Side-chain swaps in a nanobody against a SnoaL-like protein

The target is a bacterial SnoaL-like domain-containing protein: MAIALPKPIADYFAADAAKDADGVARCFSDEAIVRDEGHAYSGRDAIRQWKTASSQKYSYTVEPVAIAMEGDRTVVTGHVAGDFPGSPVDLRYGFTLDGGKIAGLEIVA

The starting binder is a nanobody of 115 residues: QLQLVESGGGLVQAGGSMRLSCAASRNTYNLAVGWHRQAPGKQRELVAKILGDSTDYADSVKGRFTISRDNTKNTVYLQMNSLKVEDTAVYYCAAVNPGMTNSYWGQGTQVTVSS

Predicted structure:
Amino acid sequence: MAIALPKPIADYFAADAAKDADGVARCFSDEAIVRDEGHAYSGRDAIRQWKTASSQKYSYTVEPVAIAMEGDRTVVTGHVAGDFPGSPVDLRYGFTLDGGKIAGLEIVA
Amino acid sequence: QLQLVESGGGLVQAGGSMRLSCAASRNTYNLAVGWHRQAPGKQRELVAKILGDSTDYADSVKGRFTISRDNTKNTVYLQMNSLKVEDTAVYYCAAVNPGMTNSYWGQGTQVTVSS
């Protein structure tokens, strides 16, 4: 059973599943920040490049399996499976939403 | 950049125990860290993994192997008990970042279990 996601988050995962780095970037606001293992990717161009790198590196799927509010963040637990070492894993996608766009994303354990 | 160095491998009799260490050049708490092994003529297989405080194991080693970490030493351990000849392999430590943009591998350490 698919879980219900806020529209910009649903669009993020749909674009990611399609390997559409431009589509992923369009889900973010102009000055949005993605944080991944201590690196910050600021703005849509950097976010597009970040997603291009992951798509070129590995073939993987993400199944959203839980959603919760943690403060002002919408946290989605994704079951991630693919050809990366240590697959499968569950990751926490911490989204900050603003004006129908993603203003921030941090992916953690 | 992350560097991983395995240690602790060697020769051990069946039924024995051994602990492998994976020393990292920085904190790996938010990386998916796993022990993999490759026996001669076989494909590399994931043995155990740790992400944050969550652990998981291959069925072939459940109850015998324990993965753990010491964040003050940036080290992930694999405690291997009740060793069997089929556990003979080169054991690799590997880590992948959550965004799936990169992975990091150690050079491997040989574990040989004699009957």

All structures and binding outcomes here come from prediction, not measurement. Residues are numbered sequentially along each chain rather than by an antibody scheme, and they belong to the binder unless marked as the target's.

The site includes an acidic pair, target D36 and E37, and a helix bearing target W50, A53, S54 and K57, followed by the aromatic target Y58 and Y60. It also takes in the target's F84 to P88 loop and a hydrophobic surface formed by target V89, L91 and I107 to A109. The starting nanobody lays CDR3 across much of this site, with CDR1 and CDR2 alongside, while framework H36, L46 and W105 rest against that target loop. Each variant is made from, and compared with, the current lead, meaning the best design so far.

In the N97R variant, predicted recognition of the target is far poorer. N97, in CDR3, hydrogen-bonds to target D36 and leans on target E37. Arginine might seem a natural partner for these acids, but the model cannot place the variant with confidence. The position probably needs a short polar group more than a positive charge.

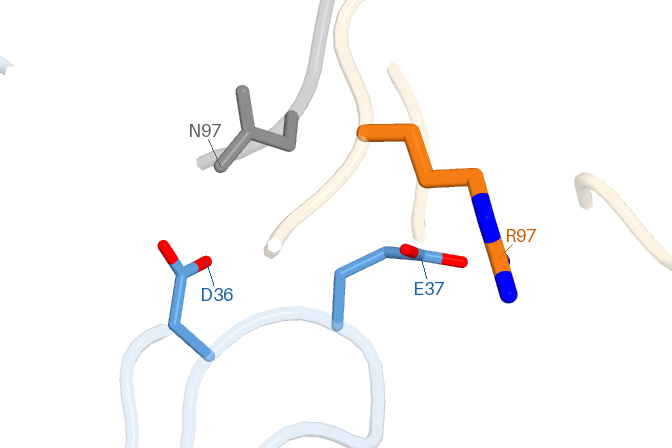
N97R laid onto the earlier design's pose, with the old side chain in gray, the new one in orange and target D36 and E37 in blue. Dashes in these pictures mark polar contacts in a single prediction; the text goes by what most predictions agree on, which may be fewer bonds.

Predicted affinity following N102K turns out higher, and this variant becomes the current lead. In CDR3, N102 only grazes target K57 and Y58, and lysine adds no more than a brush with target E37. Nearby, Y104 gains a hydrogen bond to that glutamate, and both Y104 and R26 settle against it as P98 draws away. A positive charge near an acid may help, although the benefit could be indirect.

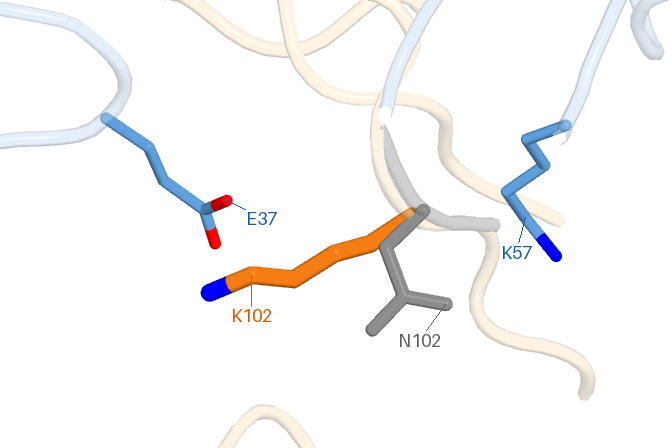
N102K beside target E37 and K57.

With L31R and G52F together, affinity is estimated to be far lower than that of the current lead. L31 in CDR1 lies against target E37, while G52 in CDR2 just reaches target A109. No reliable pose emerges for the variant. A phenyl ring may not fit where glycine was, but either swap could be responsible.

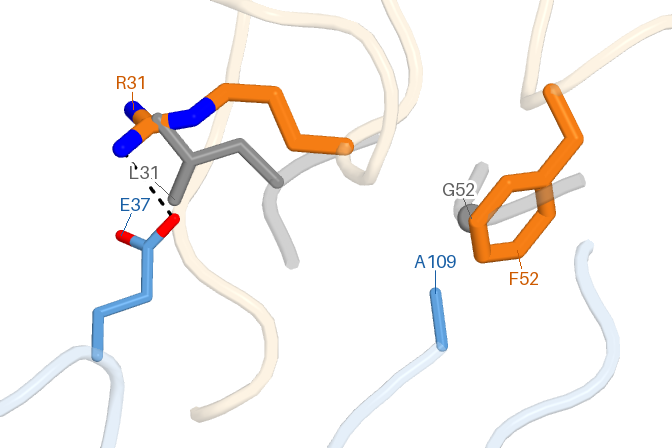
L31R and G52F with target E37 and A109.

In the A32L variant, modelled recognition is far better, and the swap joins N102K in the current lead. Alanine at this CDR1 position scarcely reaches target V89, whereas leucine nestles against target F84, G86 and V89. The likely gain is burial of hydrophobic surface that a methyl group leaves uncovered. It comes despite some losses around target E37, including the hydrogen bond from Y104.

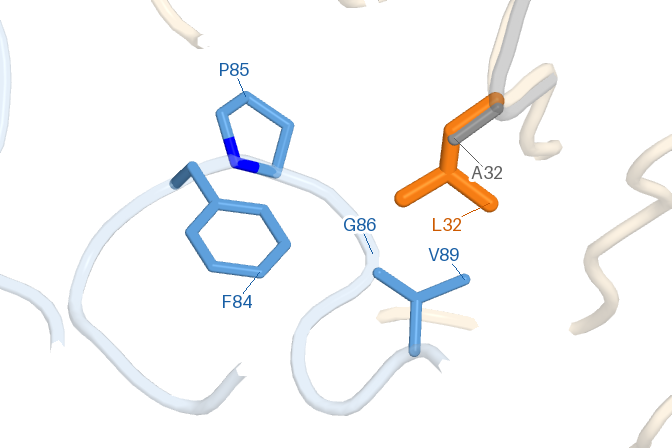
A32L with target F84, P85, G86 and V89.

Computed affinity following N97Y turns out far lower. Tyrosine rests against target E37 but gives up asparagine's hydrogen bond to target D36. Taken with the arginine result, this suggests that a larger side chain cannot reproduce the geometry of the small amide.

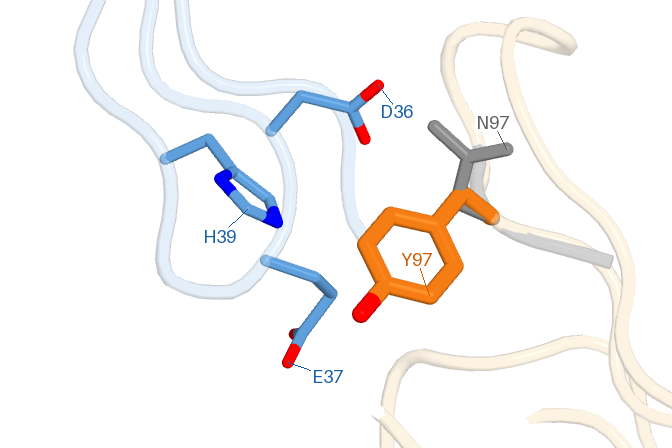
N97Y with target D36, E37 and H39.

The variant combining Y29D and L32D has an estimated affinity far below that of the current lead. Y29 in CDR1 only skims target A109, and its replacement finds no lasting partner. D32 stays beside target V89 but loses target F84 and G86. Burying a carboxylate on a nonpolar surface is usually costly, though this pair cannot show how much each swap matters.

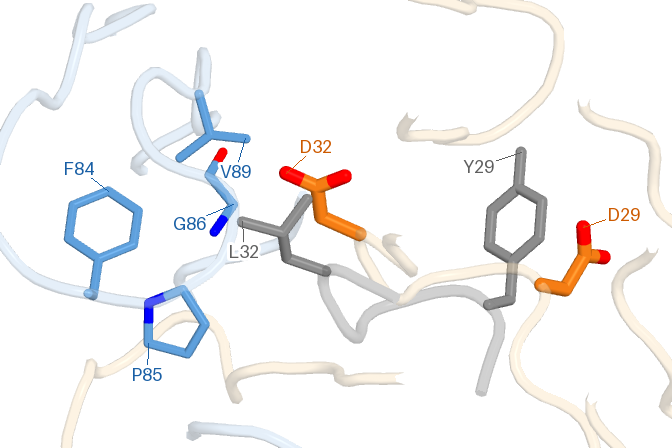
L32D and Y29D, shown with target F84, P85, G86 and V89.

In the M100V variant, predicted recognition is poorer. M100 in CDR3 lies against target Y60 and F84. Valine keeps both, adds target Y58 and makes a backbone hydrogen bond to target S54, but P98 loses touch with target E37 and L91. The shorter, beta-branched residue may shift the loop to reach its partners, so new local contacts need not mean a better interface.

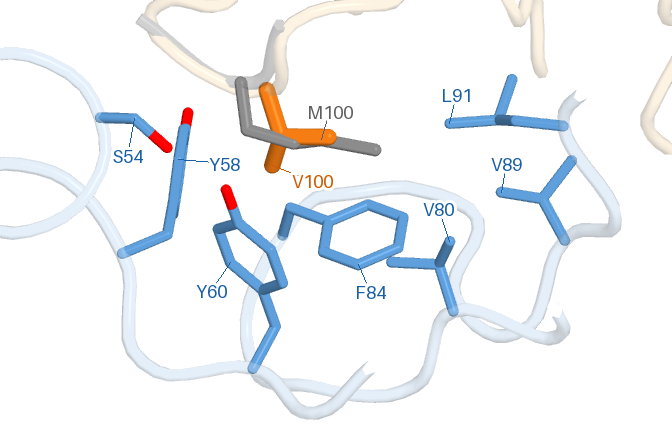
M100V among target S54, Y58, Y60, F84 and L91.

Modelled affinity following S103K turns out far lower. S103 in CDR3 hydrogen-bonds to target Y58, while lysine lies along target K57 and Y58 without that bond. Losing the bond and bringing like charges together are both plausible costs.

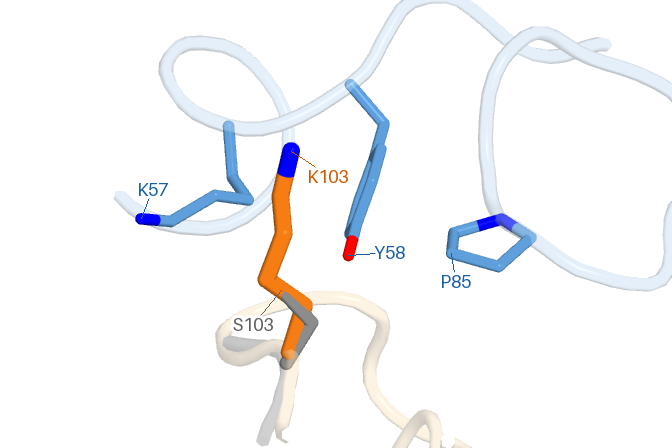
S103K with target K57, Y58 and P85.

With L32T and S103Y together, affinity is estimated to be far lower than that of the current lead. Threonine keeps target G86 but no longer reaches target F84 or V89. Tyrosine, like lysine before it, trades the hydrogen bond to target Y58 for simple contact with target K57 and Y58. Each swap removes something that looks useful, and their effects cannot be separated.

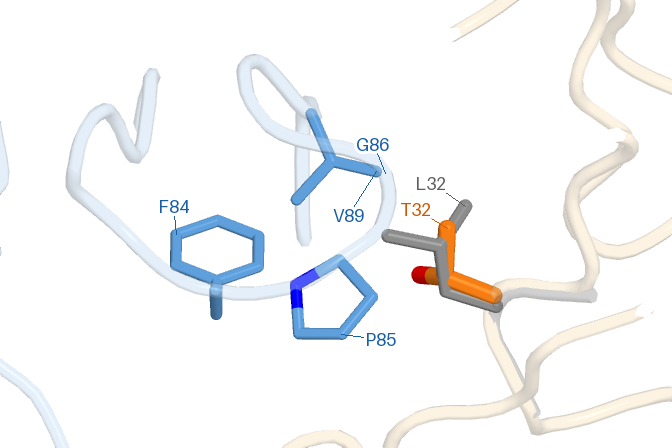
L32T with target F84, P85, G86 and V89.

In the T101Y variant, computed recognition is far poorer. T101 in CDR3 sits on the target helix at A53 and S54. Tyrosine retains these contacts, reaches target W50 and hydrogen-bonds to target Y41, so its own contacts do not explain the drop. P98 does come away from target E37 and L91, hinting that the ring displaces the loop.

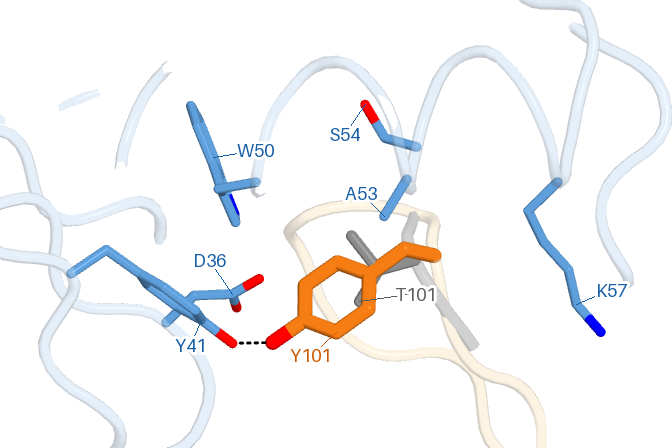
T101Y with target Y41, W50, A53 and S54.

Predicted affinity following T101V turns out lower. Valine has nearly the shape of threonine, with a methyl in place of the hydroxyl, and it keeps target S54 while losing target A53. Together with the tyrosine result, this suggests that both small size and some polarity suit this spot.

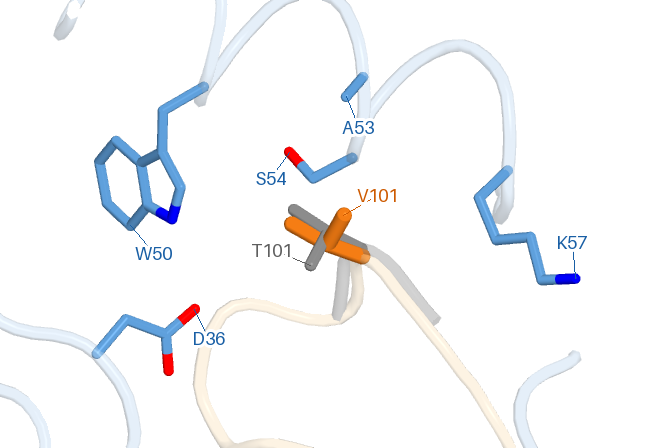
T101V with target W50, A53, S54 and K57.

The P98H variant's affinity is estimated to be lower than that of the current lead. P98 in CDR3 touches target E37, L91 and I107, and histidine exchanges target E37 for target V108. Its polar imidazole may be a mediocre match for these aliphatic neighbors.

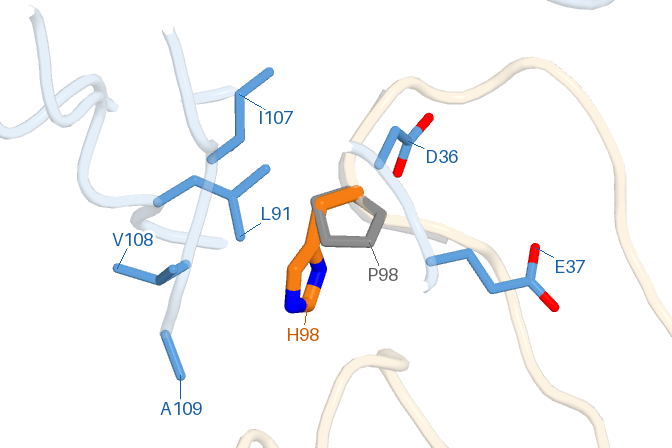
P98H with target E37, L91, I107 and V108.

In the L32W variant, predicted recognition is far poorer. Tryptophan still meets target G86 and V89 but loses target F84. Elsewhere, K49 no longer presses against target G86, and P98 leaves target E37 and L91. The indole is probably too bulky for a space that leucine fills well.

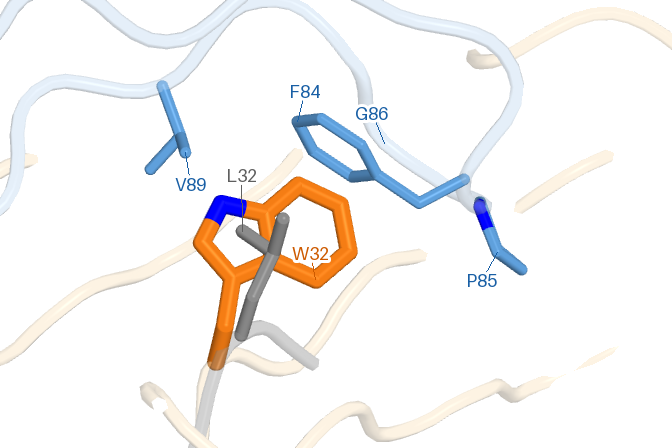
L32W with target F84, P85, G86 and V89.

Computed affinity following M100V and T101A together turns out far lower. Residue 100 moves from target Y60 and F84 to target W50 and S54, while residue 101 leaves the helix for target Y58 and Y60. The neighbors have roughly traded places, and G99 loses its backbone hydrogen bond to target D36. Since M100V alone costs less, T101A appears to add to the damage, perhaps by letting CDR3 rearrange.

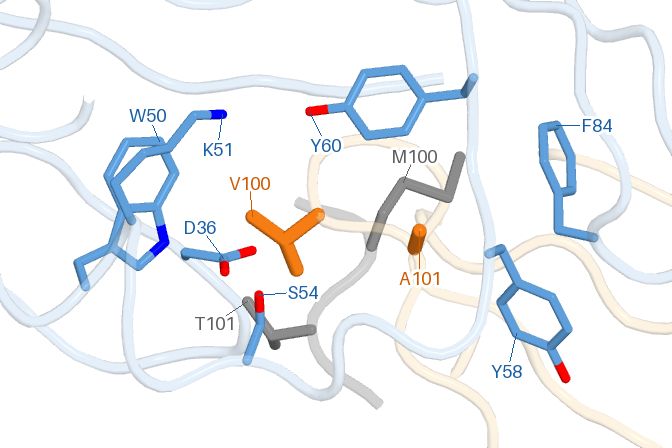
M100V and T101A with target D36, W50, S54, Y58, Y60 and F84.

With P98Y and M100L together, affinity is estimated to be higher than that of the current lead, and both swaps are carried forward. Tyrosine gives up proline's contact with target E37 and spreads across target L91, I107, V108 and A109. Leucine preserves methionine's contacts with target Y60 and F84. In addition, L51 reaches target L91, and K102 forms a salt bridge with target E37. Tyrosine may cover the hydrophobic surface better than histidine, and leucine has more reach than valine, but neither swap can be credited alone.

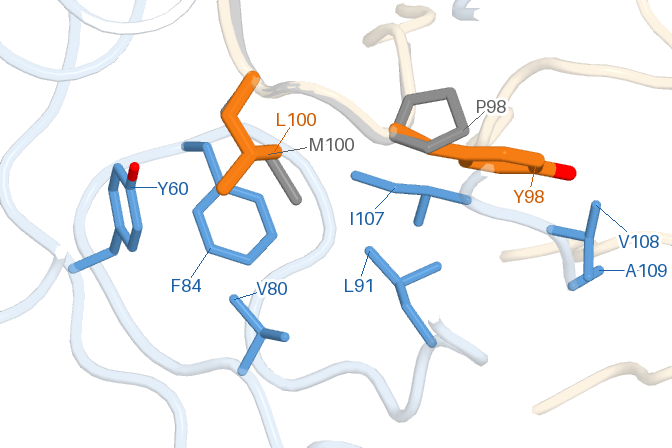
P98Y and M100L with target Y60, F84, L91, I107, V108 and A109.

In the K102N variant, modelled recognition is essentially intact, and the current lead keeps its lysine. The salt bridge with target E37 becomes a hydrogen bond to the same residue. Lysine was favored earlier, when asparagine made no such bond, so the value of the charge seems to depend on the surrounding design.

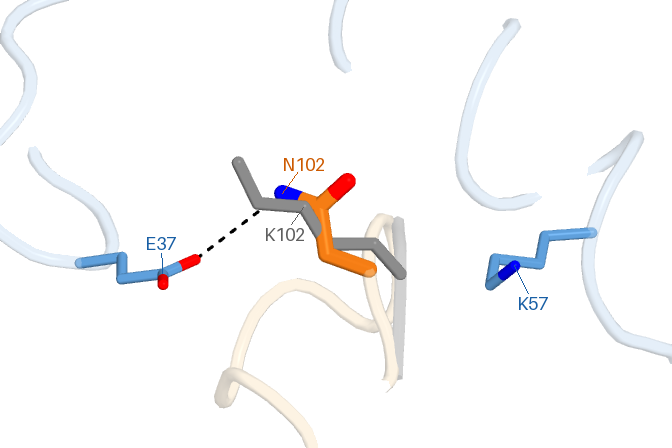
K102N beside target E37 and K57.

Predicted affinity following G99Q turns out far lower. G99 in CDR3 bonds to target D36 through its backbone. Glutamine loses that hydrogen bond and lodges among target D36, W50 and I107, while T101 parts from target W50 and A53. There seems to be too little room here for a side chain.

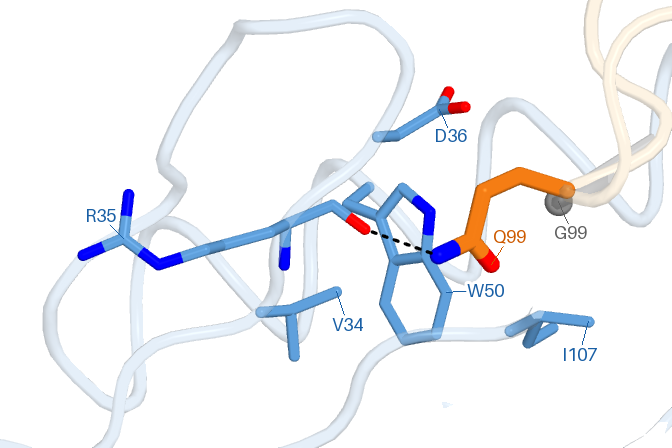
G99Q with target D36, W50 and I107.

The G99S variant's affinity is estimated to be lower than that of the current lead. Serine hydrogen-bonds to target D36, touches target W50 and makes a backbone bond to target S54. However, N97 switches its hydrogen bond from target D36 to target E37, K102 loses its salt bridge, and T101 leaves target W50. Even a small side chain appears to disturb the network, though at less cost than glutamine.

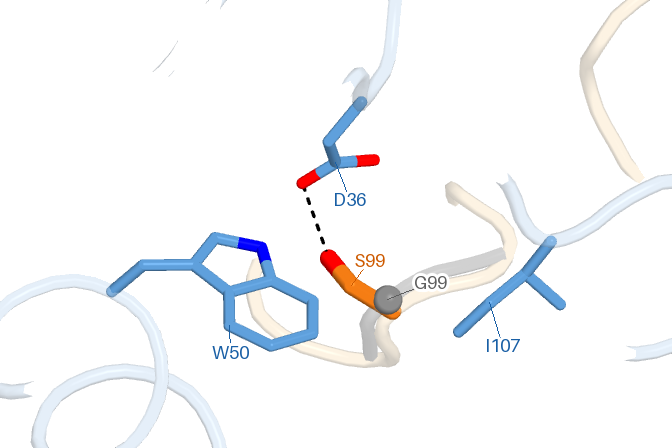
G99S with target D36, W50 and I107.

In the L32D variant, computed recognition is far poorer. Leucine in the current lead rests on target G86 and V89, and with aspartate the model finds no dependable binding arrangement. Here the swap is damaging without Y29D, which fits the idea that this surface accepts a charge poorly.

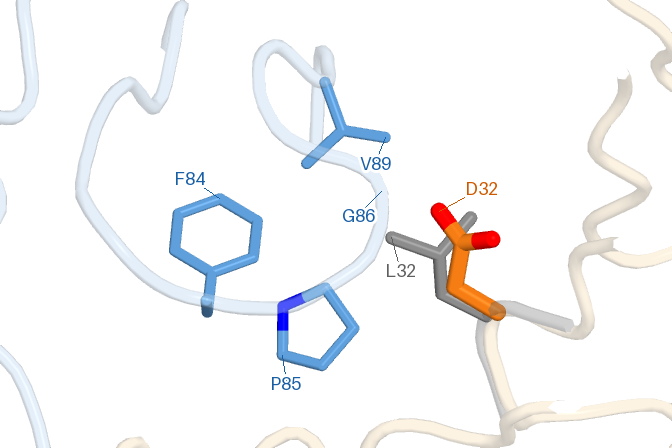
L32D laid onto the earlier design's pose, with target F84, P85, G86 and V89.

The best design overall carries A32L, P98Y, M100L and N102K, and is predicted to bind far better than the start. Its interface is modelled with confidence, and its sequence is: QLQLVESGGGLVQAGGSMRLSCAASRNTYNLLVGWHRQAPGKQRELVAKILGDSTDYADSVKGRFTISRDNTKNTVYLQMNSLKVEDTAVYYCAAVNYGLTKSYWGQGTQVTVSS

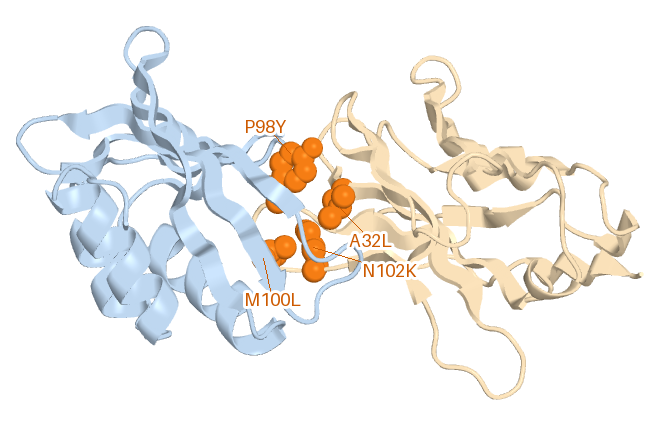
The whole final complex, with the target in pale blue, the binder in pale orange and the side chains that differ from the start as orange spheres.

Against this target, the predictions favor hydrophobic side chains of the right size around a closely fitted polar core. Position 32 does best with leucine against target G86 and V89, where alanine seems too small, tryptophan too large and aspartate too polar. Tyrosine at 98 and leucine at 100 are favored as a pair, the first covering target L91 and I107 to A109, the second meeting target Y60 and F84.

The rest of the tested CDR3 core does best with small residues: asparagine at 97 and glycine at 99 to bond with target D36, threonine at 101 against the helix, and serine at 103 to bond with target Y58. Position 102 is more forgiving, since either lysine or asparagine can engage target E37 in the final setting. The predictions argue against bulk at 97, 99, 101 and 103, valine at 100 or 101, histidine at 98, and trusting a swap's new contacts without checking what its neighbors lose.